# Designing a minibinder against a Eurotiomycetidae cytidine deaminase

Target cytidine deaminase: MSSQLSATELQTLSSAAIGAKEAAHCPYSKFRVGACLLTEEGEFIVGANVENVSYPVGVCAERCAFSTAVVAGHKNFKAIAVATDIVPGASPCGMCRQFMREFCTPSFPVYMYGGDGKYTVKTMGELLPDSFGPNDLPR

Starting minibinder, 75 residues: GYESEEEYEYYIASFAYALIRASRVRYRYRRRGREDDPLLKRARRLKRKILELDRPDKDMVEEFNRLVRELARRA

Folding the sequences together gives this model.
């Protein structure tokens, strides 16, 4: 349910994601992406894209934030904000959607901020319907 | 209370900045065996109270930001 965040949580999430764009390493595309992941414990974990000259080696902002959170021991998440410079704000790429799917319920909200500070929101279930998940793997 | 939406947004942006800084400071405290520091615990408790509110008082935000600055100085 996308309205479960307090106004303070949402505004903090947006400010942190937008600010995280400054940390991007994107000399090839010049396309900055910042992200901020909110855990159920109330931790705000930022990420930014880290490009590689071999593009498939690069790591998106969302994966940076989730990887950091998971390595720190967090298992349950409330929301993520993703901020780009274009208008309207960009959606996560397909690889990032699959990566987030591993850790998120279908109702997990993804807030997508554009360069004008406006956002749209979609759930993981909307971004990656009928997705392959942990329960699909043979034993 | 806040005099304008711009003032509110300024305070919340300052809080977001302080939160990110606090994460780095907490890491340093943990490395040095100081994760039980009373100021660190107080800052974490105040953070949780602020995050529960739709409109935290300016005083709460200012106090949290001050605690983070003090923790950073002592790190």
């Amino acid at each position: 349910m996308s309205s479960q965040l307090s106004a303070t949580e949402l505004q903090t999430l947006s400010s942190a994601a937008i600010g995280a764009k400054e940390a991007a390493h994107c000399p090839y595309s010049k396309f900055r992406v910042g992200a901020c992941l909110l855990t159920e414990e109330g931790e705000f974990i930022v990420g930014a894209n880290v490009e590689n000259v071999s593009y498939p080696v690069g790591v998106c902002a969302e994966r940076c934030a989730f990887s950091t959170a998971v390595v720190a021991g967090h298992k349950n998440f409330k929301a993520i904000a993703v901020a780009t410079d274009i208008v309207p704000g960009a959606s996560p790429c397909g690889m990032c959607r699959q990566f987030m799917r591993e850790f998120c319920t279908p109702s997990f909200p993804v807030y997508m901020y554009g360069g004008d500070g406006k956002y749209t929101v979609k759930t993981m279930g909307e971004l990656l319907p009928d997705s392959f998940g942990p329960n699909d793997l043979p034993r | 209370g806040y005099e304008s939406e711009e003032e509110y947004e300024y305070y919340i942006a300052s809080f977001a900045y302080a939160l990110i800084r606090a994460s780095r400071v907490r890491y340093r405290y943990r490395r040095r065996g100081r994760e039980d520091d009373p100021l660190l615990k107080r800052a974490r408790r105040l953070k949780r109270k602020i995050l529960e509110l739709d409109r935290p008082d300016k005083d709460m935000v200012e106090e949290f930001n001050r605690l983070v600055r003090e923790l950073a100085r002592r790190a």

The site combines the target's S6 and the helix that follows it with a strand running from G42 to V46. On binder helix 1, I12 and F15 rest against target Q11 and T12, while L19 and I20 cover the hydrophobic target residues F44 and V46. Binder R26 and K47 form salt bridges with target E43, and binder L51 and the loop after it meet target S6 to E9.

All structures and effects on binding described here are computed, and none is measured experimentally. Each trial makes substitutions in the template, the best design so far.

## Trial 1: I12H and L19W

Together, I12H and L19W are predicted to diminish binding sharply, and neither is kept. In the template, these helix 1 residues lie against target Q11 and F44 respectively. The variant cannot be placed reliably on the target. Tryptophan may be too bulky beside F44, but the histidine could also be responsible.

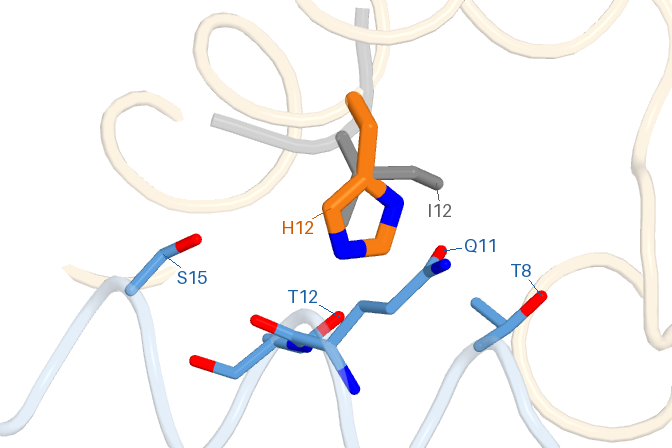
Binder I12H near target T8, Q11, T12 and S15, with the old side chain gray, the new one orange and target residues blue. Throughout, dashed lines are the polar contacts of just the one model drawn; the text follows the consensus of the predictions, so the two can differ.

## Trial 2: L53E, D54E and K58R

With L53E, D54E and K58R, the design is expected to be a weaker binder, so the template stays. Loop position 53 retains its backbone hydrogen bond to target T8. Binder D54 hydrogen-bonds with target A7 and T8, whereas the longer E54 only grazes them, which may contribute to the loss. Position 58, in helix 3, makes no lasting contact in either form.

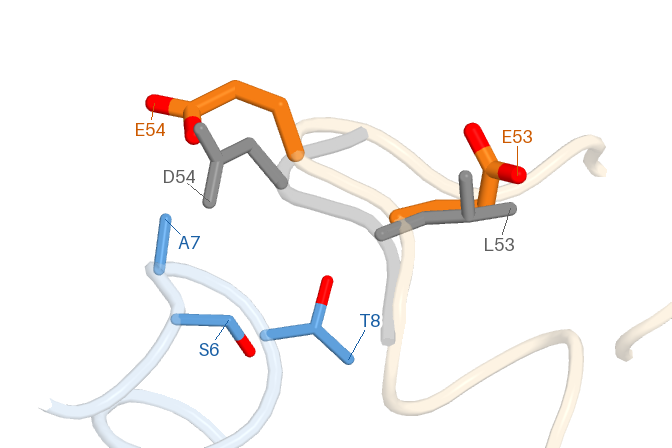
Binder D54E and L53E beside target S6, A7 and T8.

## Trial 3: D54E and P56A

Pairing D54E with P56A gives what is expected to be a much weaker binder, and the pair is dropped. In the template's loop, D54 holds target A7 and T8, and P56 leans on T8. The variant has no dependable bound arrangement, so its contacts cannot explain the loss.

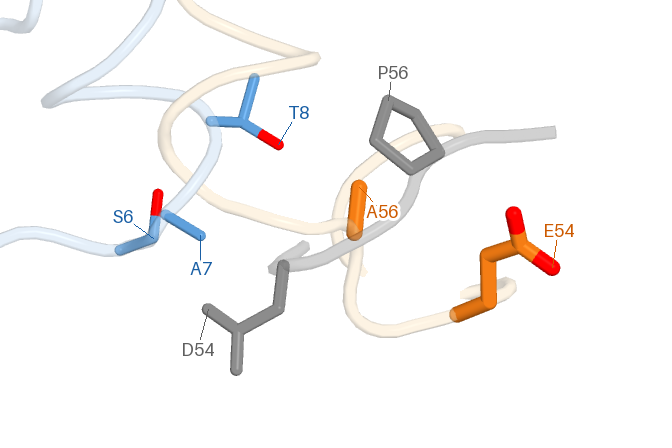
Binder D54E and P56A, overlaid on the template's pose, with target S6, A7 and T8.

## Trial 4: R55H

R55H leaves predicted binding essentially unchanged and is not adopted. Arginine and histidine at this loop position both merely brush target T8, suggesting that the side chain contributes little to the interface.

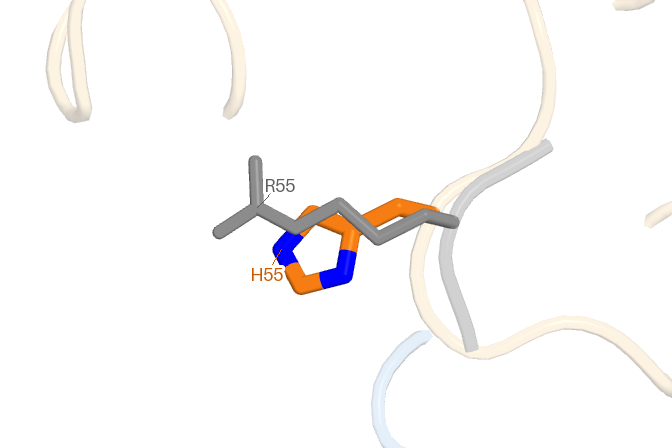
Binder R55H, with no target residue near enough to be drawn.

## Trial 5: I20Y and K47M

I20Y with K47M is predicted to diminish binding greatly, and both are discarded. The template's I20, on helix 1, contacts target V46, and its K47, on helix 2, pairs with target E43. Methionine cannot form that salt bridge, and tyrosine needs more room than isoleucine. Either could matter, but the variant's placement is too uncertain to tell.

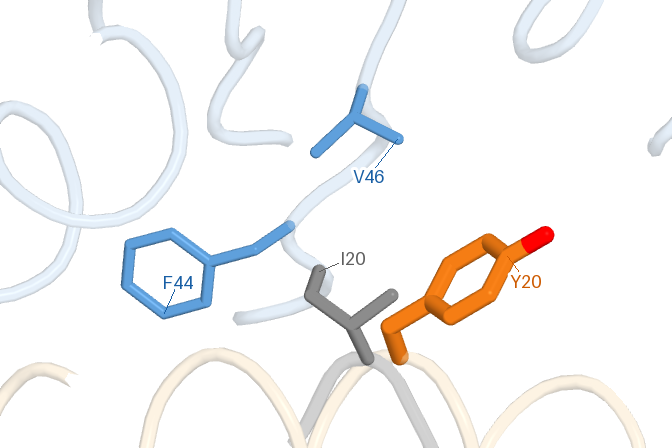
Binder I20Y with target F44 and V46.

## Trial 6: A16S

The binder substitution A16S is predicted to diminish binding, so alanine stays. This helix 1 residue lightly touches T12, S15 and A16 of the target, and serine sits more firmly against T12. Closer contact does not help here, perhaps because the hydroxyl is partly buried without a hydrogen bond to the target.

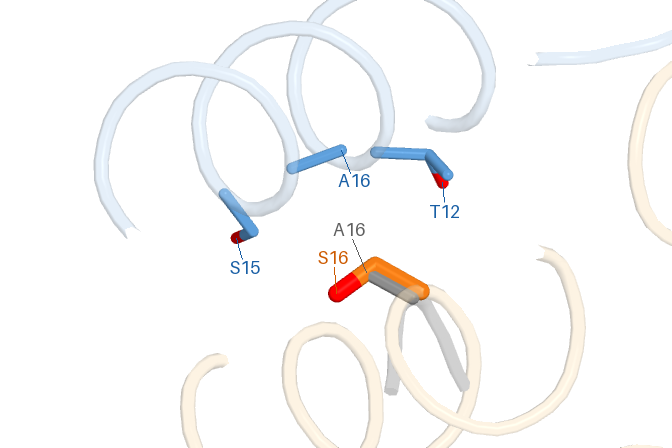
Binder A16S facing target T12, S15 and A16.

## Trial 7: Y27R and L53Q

Y27R and L53Q together are predicted to boost binding, and the variant becomes the template. Neither residue at position 27, on helix 1, contacts the target consistently, and Q53 keeps the loop's backbone hydrogen bond to target T8. Binder D54 actually loses its hydrogen bond to the backbone of target A7, so the contacts do not explain the gain.

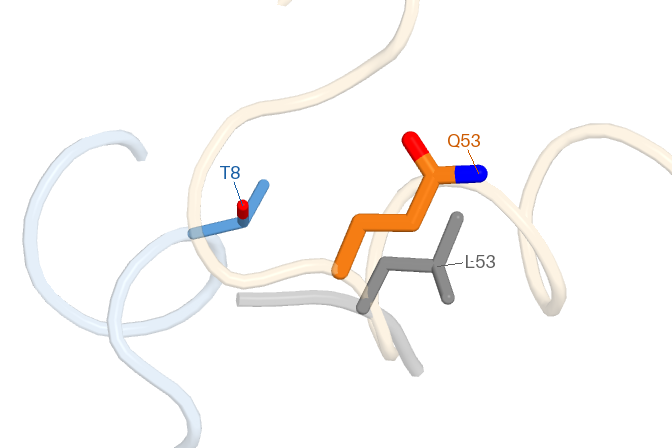
Binder L53Q next to target T8.

## Trial 8: L19S

The L19S variant is expected to be a much stronger binder and takes over as the template. Serine, like leucine, lies against target F44. Further along helix 1, binder I20 exchanges its contact with target F44 for one with target A16, and binder R27 now reaches target A72. A smaller residue at 19 may let the whole helix settle into a better position.

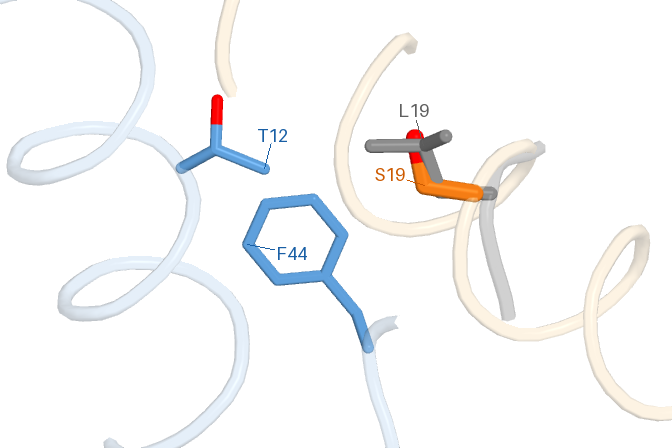
Binder L19S with target T12 and F44.

## Trial 9: D54E

On its own, D54E makes little difference to predicted binding, and D54 is retained. The aspartate rests on target A7 and hydrogen-bonds through its backbone to target T8, while glutamate only skims target S6, A7 and T8. Those contacts appear dispensable in this template, which cautions against blaming D54E alone in trials 2 and 3.

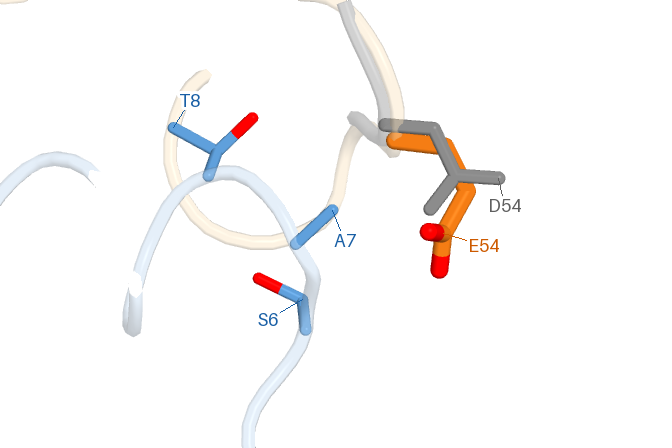
Binder D54E near target S6, A7 and T8.

## Trial 10: S23I and D54N

Combining S23I and D54N is predicted to diminish binding severely, and the template stands. On helix 1, S23 hydrogen-bonds to target E43 and the backbone of target F44. Isoleucine replaces these bonds with packing against target F44 and I45, and binder S19 and R27 lose their contacts with F44 and A72. In the loop, N54 gains a hydrogen bond to target A7 but loses the one to T8. The missing serine hydroxyl is a plausible cause, though it is not tested separately.

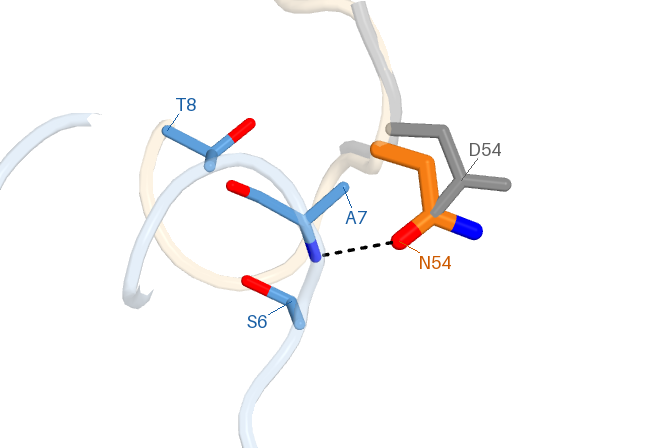
Binder D54N beside target S6, A7 and T8.

## Trial 11: I20K, R26H and D54G

A design carrying I20K, R26H and D54G is expected to be a far weaker binder and is set aside. K20 still meets target V46 but leaves target A16, and it brings a charge to a hydrophobic patch. H26 reduces the salt bridge with target E43 to a hydrogen bond, although binder R44 now pairs with E43. G54 keeps only the backbone bond to target T8. The cost may be shared among these changes.

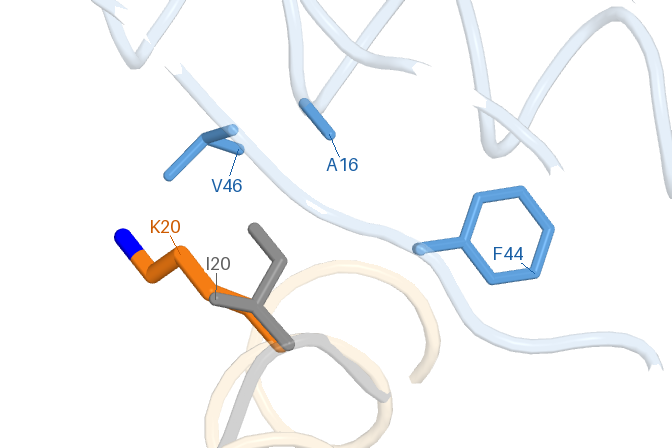
Binder I20K with target A16, F44 and V46.

## Trial 12: F15L, I20V and P56A

F15L, I20V and P56A are jointly predicted to boost binding, and all three enter the template. L15 largely withdraws from target T12, and V20 keeps target V46 but not target A16. A56 makes a backbone hydrogen bond to target T8, using a backbone no longer constrained by proline, while binder D54 releases A7 and T8. Binder Y8 gains a hydrogen bond to target Q11, and binder A16 nestles against target T12 and S15. The smaller side chains may bring the helices closer, but no single substitution can be credited.

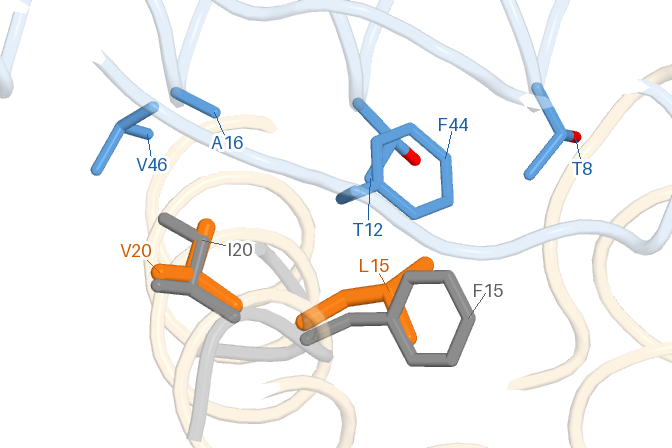
Binder I20V and F15L with target T8, T12, A16, F44 and V46.

## Trial 13: S23I and L51S

S23I plus L51S is predicted to diminish binding heavily, and neither is carried forward. In the template, S23 hydrogen-bonds to the target strand, and L51, on helix 2, fits against target E9 and F44. No reliable complex emerges for the variant, possibly because it gives up a polar anchor and a hydrophobic one at once.

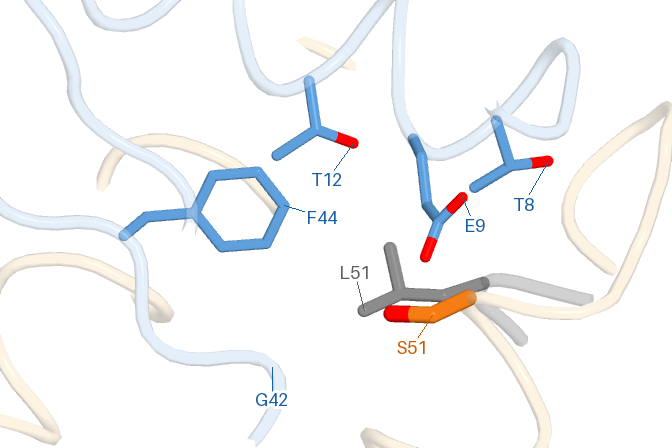
Binder L51S among target T8, E9, T12, G42 and F44.

## Trial 14: L51F

With L51F, predicted binding stays about level, so the template keeps leucine. Phenylalanine preserves the backbone hydrogen bond to target S6 and the contacts with E9 and F44, and extends to target T8 and T12. The binder loop gains bonds to target S6 and A7, but binder R44 loses its salt bridge with target E43. The gains and the loss may offset each other.

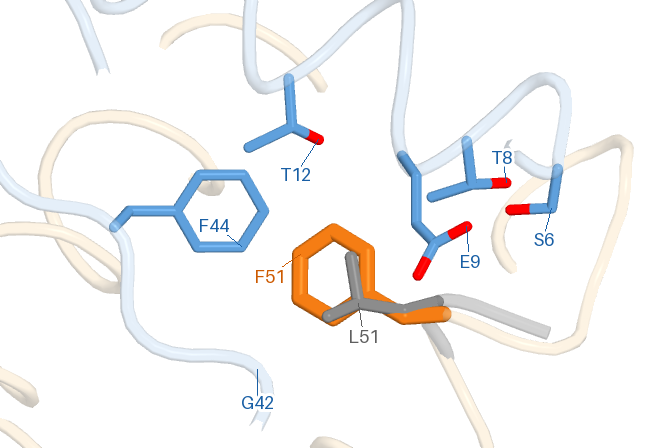
Binder L51F among target S6, T8, E9, T12, G42 and F44.

## Trial 15: L15F

The reversal L15F has no appreciable effect on predicted binding, and L15 remains. Phenylalanine restores the contact with target T12 that leucine scarcely makes. This suggests that the contact is worth little, and that F15L is not the main source of the gain in trial 12.

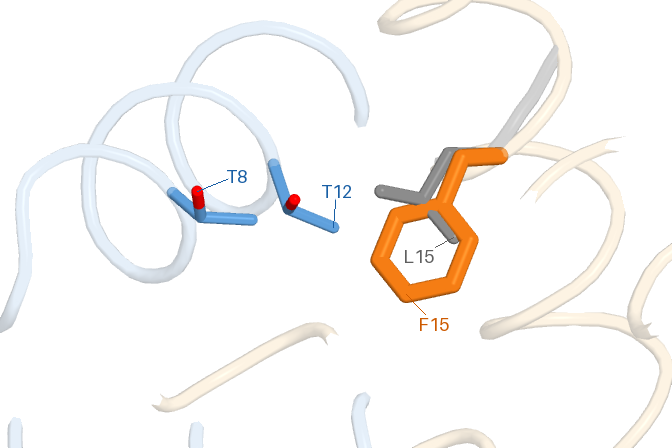
Binder L15F near target T8 and T12.

## Trial 16: A16Y

A16Y is expected to yield a much weaker binder and is rejected. Binder A16 fits against target T12, S15 and A16, whereas tyrosine keeps only the last and reaches over to target F44 and V46. Binder S19, V20 and S23 lose their packing against that strand, so the large ring probably pushes helix 1 out of place.

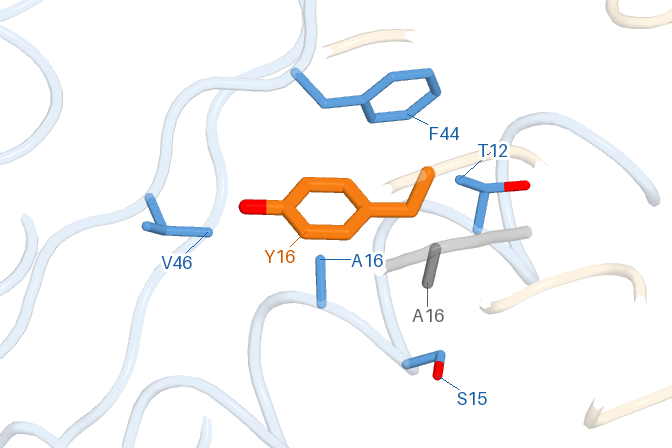
Binder A16Y with target T12, S15, A16, F44 and V46.

## The final design

The best design is the template from trial 12, which carries F15L, L19S, I20V, Y27R, L53Q and P56A. It is expected to be a much stronger binder than the starting design, and its interface is modelled with confidence.

Final sequence: GYESEEEYEYYIASLAYASVRASRVRRRYRRRGREDDPLLKRARRLKRKILEQDRADKDMVEEFNRLVRELARRA

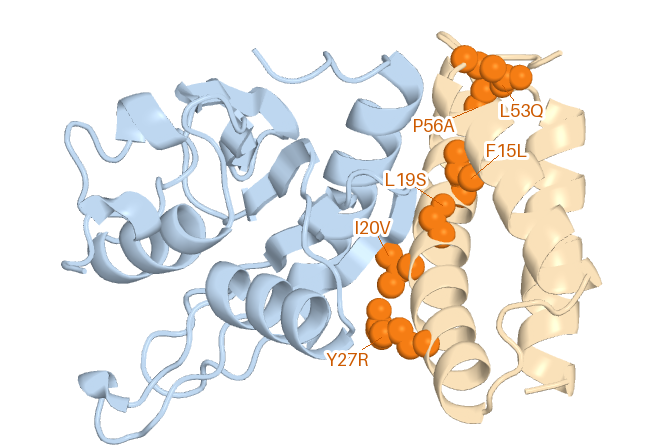
The final complex, with the target pale blue, the binder pale orange and side chains that differ from the start as orange spheres.

## What this target wants from a binder

The predictions favor small side chains where binder helix 1 crosses the target's helix and strand. Single substitutions give the clearest evidence: serine outperforms leucine at 19, against target F44, and alanine outperforms both serine and tyrosine at 16. Combined substitutions suggest, less firmly, a compact hydrophobic residue at 20 for target V46 and a serine at 23 to hydrogen-bond with target E43 and the F44 backbone.

Around this core, the favored design surrounds target E43 with positive charges from R26, R44 and K47. Binder Y8 and I12 meet target Q11, and binder R27 and R30 reach target A72. Position 51 accepts leucine or phenylalanine against target E9 and F44. The loop holds target T8 through the backbones of Q53 and A56, while positions 15, 54 and 55 tolerate the single substitutions tried.

The predictions argue against bulk at 16 or 19 and against a hydroxyl at 16. Tyrosine or lysine at 20, isoleucine at 23, serine at 51 and loss of charge at 26 or 47 also warrant caution, although each appears only alongside other substitutions.